Reading a nanobody's interface with SKIP19

The target is the Arabidopsis thaliana F-box protein SKIP19: MASSSSPPAAMEVGESTNWTELPPELTSAILHRLGAIEILENAQKVCRSWRRVCKDPSMWRKIDMHNLGDLDDMDYNLEIMCRHAVDRSQGGLVDIGIWYFGTVDLLNYIAHRSSNLRSLRLIRCSQITDDGFVEAVVKLPLEELELSYCSFSVESLRVVGQCCLNMKTLKLNKHPQKENDDDALAIAETMPKLRHLQLCGNGLSDTGLNAILDNCSNLEHLDLRRCFNVNLVGDLQKRCFESVKVVRHPNDSIHDIDIGSSEDEDPYDFSDIDLMSGDDDFEGYYDFSGASDFSDYDQFDF

The starting binder is a nanobody: QVQLQESGGGLVQAGGSLRLSCAASERAFKYYTMGWYRQAPGKEREFVATISRSGSTNYADSVKGRFTISRDNAKNTVYLQMNSLKPEDTAVYYCAADWSTPIEDFEYWGQGTQVTVSS

The site is mostly helical. One stretch of the target carries Glu41 and the basic Lys45, Arg48, Arg51 and Lys55; another offers the nonpolar Ile80 and Met81 alongside Arg83, His84, Asp87 and Arg88. Residues are numbered sequentially, without an antibody scheme. Every structure here, and every gain, loss or tie, is computed rather than measured.

1. What does Glu26→Gln in CDR1 do to the binder's affinity? Result: predicted affinity holds steady, and the starting design stays. Glu26 only grazes target Ile80, and glutamine finds no lasting partner, so the charge seems to matter little in this setting.

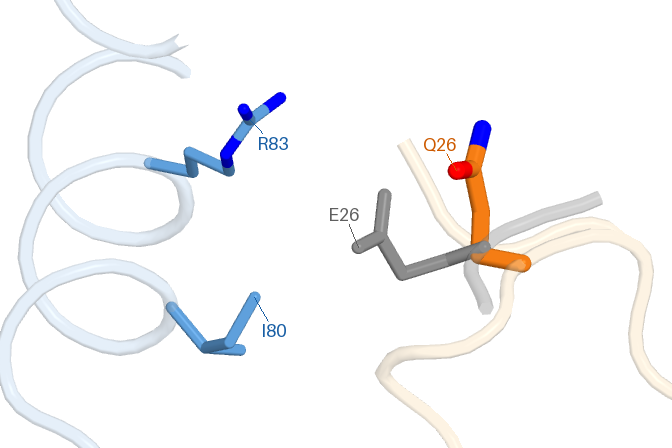
Glu26→Gln, with the old side chain in gray, the new one in orange, and target Ile80 and Arg83 in blue. Here and below, any dashes link polar atoms that lie close in one sampled model; the description keeps to bonds found in a majority of the models.

2. Is there any binding penalty from Tyr108→Asn in CDR3? Result: yes, a penalty is predicted, and tyrosine stays. Tyr108 rests against target His84 and hydrogen-bonds to it and to Asp87. The mutant cannot be placed reliably on the target; asparagine may be too short to do both jobs.

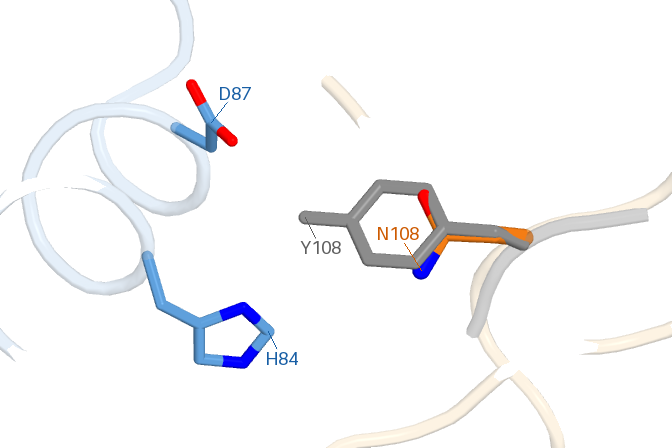
Tyr108→Asn beside target His84 and Asp87.

3. How does Glu107→Thr in CDR3 alter the interaction? Result: the modelled interaction is enhanced, making this the best design so far. Glutamate lies against target Lys55, hydrogen-bonds to His84 and forms a salt bridge with Arg88. Threonine instead hydrogen-bonds to Lys55 and sits against His84. Binder Asp98 now engages all three, perhaps because a competing negative charge is gone.

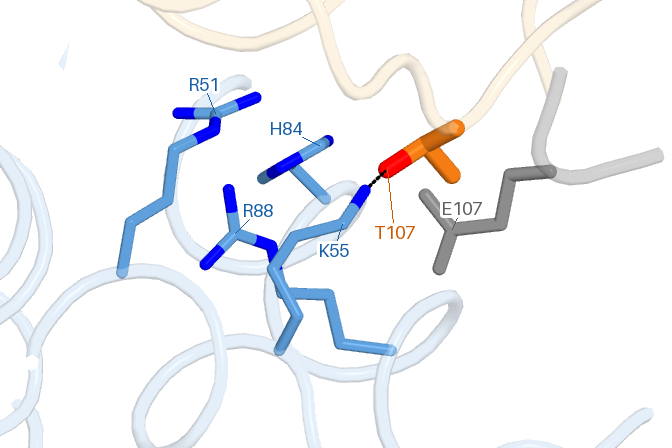
Glu107→Thr among target Arg51, Lys55, His84 and Arg88.

4. How would binding shift if CDR1 took on Ala28→Met? Result: it would probably not shift, by the prediction, so alanine stays. Alanine touches target Ile80, whereas the longer methionine makes no stable contact. The binder repositions and picks up contacts elsewhere, with no net benefit.

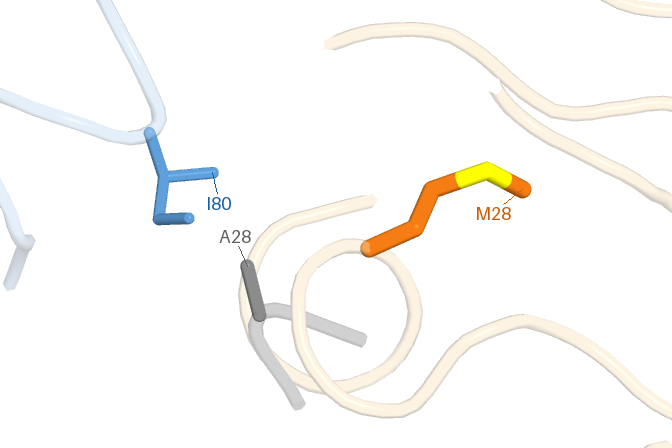
Ala28→Met near target Ile80.

5. Would skipping Trp99→Leu in CDR3 mean missing a better binder? Result: no, predicted binding declines sharply. Tryptophan nestles against target Leu40, Ile80, Met81 and His84 and hydrogen-bonds to Glu41. The mutant has no dependable bound arrangement, plausibly because leucine offers less surface and no side-chain hydrogen-bond donor.

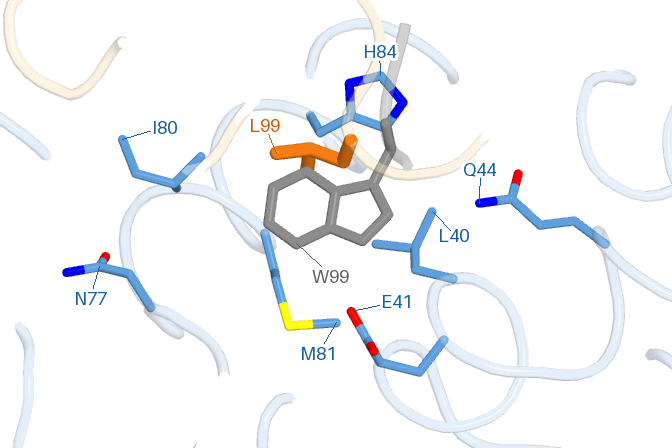
Trp99→Leu with target residues including Leu40, Glu41, Ile80, Met81 and His84.

6. What does Tyr108→Val do to affinity? Result: it greatly lowers predicted affinity and is set aside. Tyrosine here both leans on and hydrogen-bonds to target His84 and Asp87. The mutant's placement is uncertain, but valine, like asparagine, probably lacks the reach, and it has no polar side-chain group either.

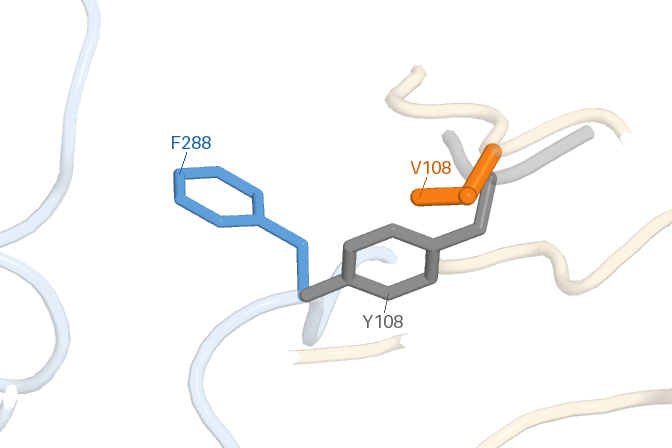
Tyr108→Val with target Phe288, the old binder overlaid on the new pose.

7. Is there any binding penalty from Ala28→Glu? Result: none; a large bonus is predicted, and Glu28 joins Thr107 in the best design so far. Glutamate only brushes target Ile80, where alanine sits snugly. The gain may come from its neighbours: binder Glu26 forms a salt bridge with target Arg83, and binder Arg27 forms one with target Asp87. Since methionine brings no gain, charge may be what resettles the loop.

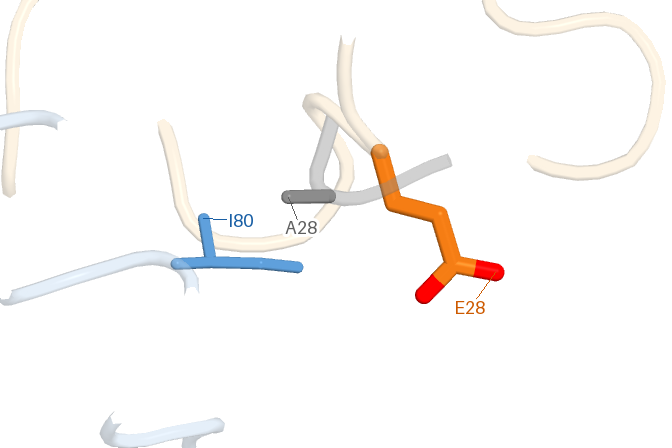
Ala28→Glu near target Ile80.

8. How does Asp98→Met in CDR3 alter the interaction? Result: the computed interaction is greatly diminished. Aspartate forms salt bridges with target Arg51, Lys55 and Arg88 and a hydrogen bond with His84. No trustworthy pose emerges with methionine, which suggests that this basic cluster needs a countercharge.

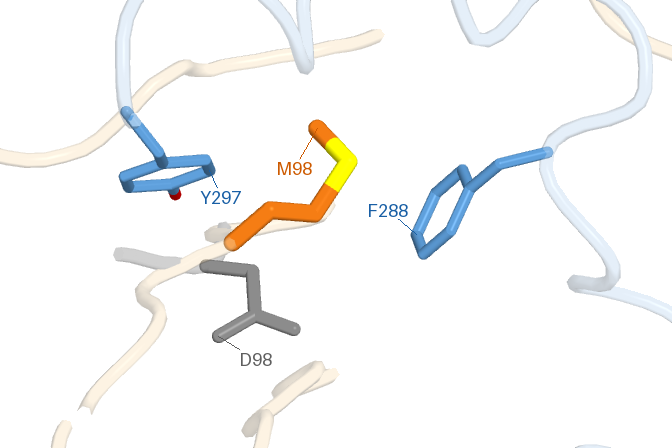
Asp98→Met with target Phe288 and Tyr297, the old binder overlaid on the new pose.

9. How would binding shift if CDR3 took on Asp98→Trp/Ser100→Glu? Result: it is expected to weaken greatly, and neither mutation is kept. Beforehand, Asp98 holds the basic cluster and Ser100 hydrogen-bonds to target Lys45; afterward, the binder's position is unclear. Losing Asp98 could suffice, as the methionine mutant suggests, but the two effects are not separated.

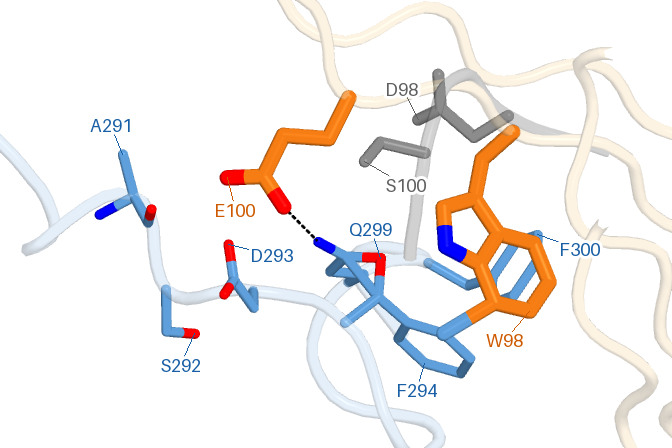
Asp98→Trp/Ser100→Glu with target residues including Asp293, Phe294 and Phe300, the old binder overlaid on the new pose.

10. Would skipping Tyr31→Met/Pro102→Ser mean missing a better binder? Result: no, predicted binding falls steeply. In CDR1, Tyr31 covers target Asp75, Tyr76, Asn77 and Ile80, while methionine reaches only Tyr76 and Ile80. In CDR3, serine replaces proline's packing against target Arg51 with a hydrogen bond. Binder Glu26 also loses its salt bridge. Less covered surface, a looser loop or both could be responsible.

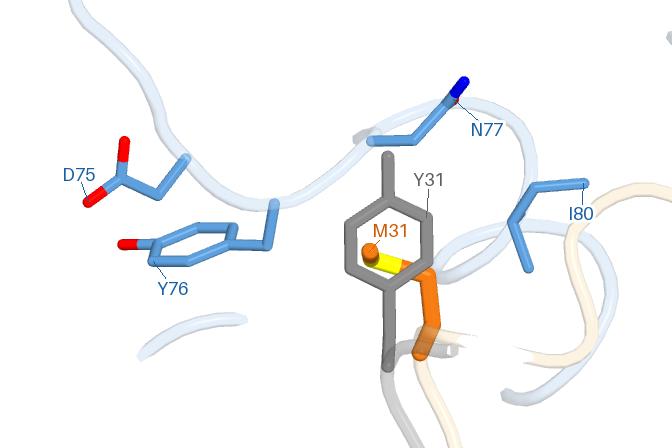
Tyr31→Met beside target Asp75, Tyr76, Asn77 and Ile80.

11. What does Ser100→Asp/Ile103→Tyr in CDR3 do to affinity? Result: it raises predicted affinity, and both mutations enter the best design so far. Aspartate turns serine's hydrogen bond with target Lys45 into a salt bridge, and its backbone hydrogen-bonds to target Gln44. Isoleucine has no lasting contact, but tyrosine lies along target Lys45, Cys47, Arg48 and Arg51 and hydrogen-bonds to the Lys45 backbone. An acid and an aromatic ring both suit a basic surface, so either may contribute.

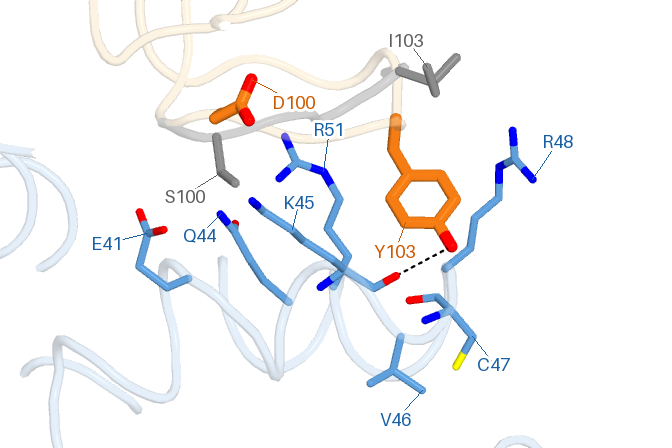
Ser100→Asp/Ile103→Tyr with target residues including Gln44, Lys45, Cys47, Arg48 and Arg51.

12. Is there any binding penalty from Arg27→Tyr/Asp105→Tyr? Result: yes, the model gives a penalty, and the pair is dropped. In CDR1, Arg27 touches target Ile80 and Arg83, pairs with Asp87 and hydrogen-bonds to Tyr109; tyrosine engages only Arg83. In CDR3, position 105 keeps its backbone hydrogen bond to target Arg51. The contacts point toward position 27, though neither mutation is tested alone.

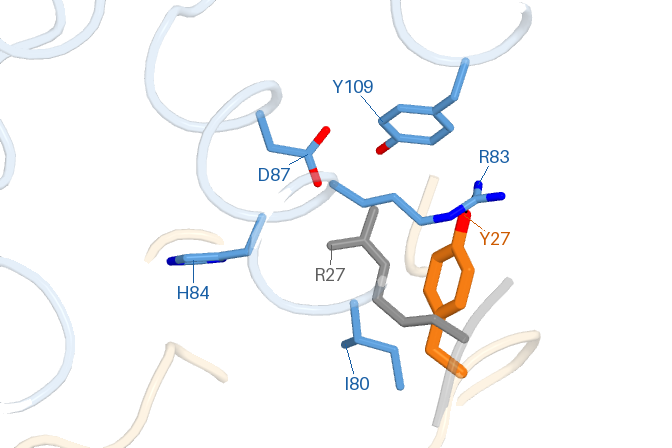
Arg27→Tyr among target Ile80, Arg83, His84, Asp87 and Tyr109.

13. How does Thr107→Gln alter the interaction? Result: its predicted strength is about the same, so threonine stays. Glutamine still sits against target His84 but gives up the hydrogen bond to Lys55, while binder Asp105 gains a salt bridge with target Arg51. Being uncharged may matter more here than being threonine.

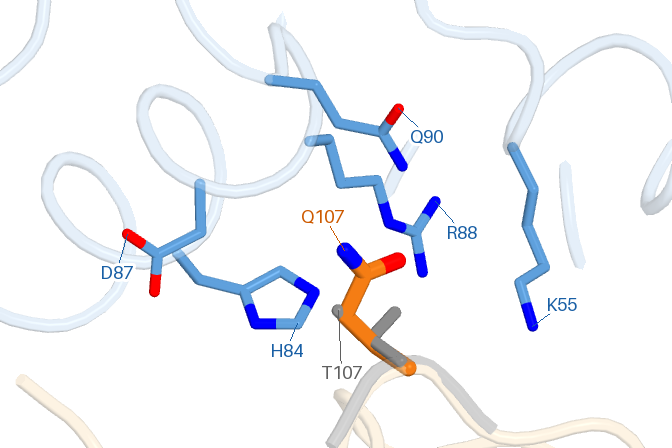
Thr107→Gln among target Lys55, His84, Asp87, Arg88 and Gln90.

14. How would binding shift if CDR3 took on Thr101→Tyr/Tyr108→Arg? Result: it is predicted to weaken greatly. Thr101 touches and hydrogen-bonds to target Arg51, as Tyr108 does with target His84 and Asp87. The mutant settles into no convincing pose. This fits the other losses at position 108, although the bulkier residue at 101 may share the blame.

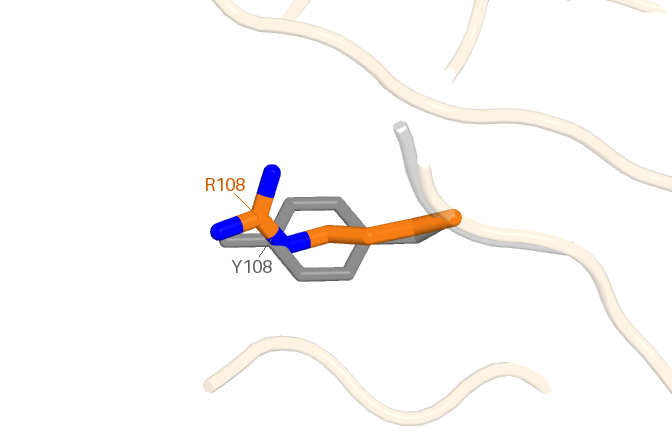
Tyr108→Arg, with the old binder overlaid on the new pose and no target residue near enough to draw.

The best design overall carries Ala28→Glu/Ser100→Asp/Ile103→Tyr/Glu107→Thr and is predicted to bind far better than the start: QVQLQESGGGLVQAGGSLRLSCAASEREFKYYTMGWYRQAPGKEREFVATISRSGSTNYADSVKGRFTISRDNAKNTVYLQMNSLKPEDTAVYYCAADWDTPYEDFTYWGQGTQVTVSS

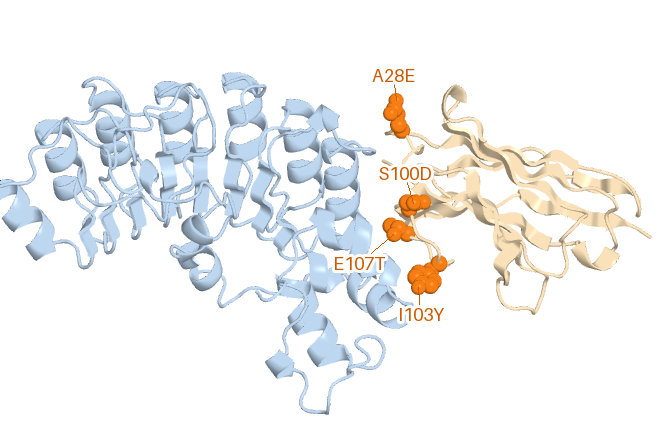
The final complex, with the target in pale blue, the binder in pale orange and the mutated side chains as orange spheres.

The predictions favor a binder anchored by CDR3: an acid at 98 for the target's basic cluster, tryptophan at 99 for its nonpolar patch, and tyrosine at 108 for its His84 and Asp87. They also favor a neutral polar side chain at binder position 107, and Asp100 with Tyr103, tested only together, around target Lys45. In CDR1 they favor glutamate at 28 and, on the weaker evidence of double mutants, keeping Arg27 and Tyr31. They argue against removing the charge at 98, shrinking the aromatics at 99 or 108, or returning glutamate to 107.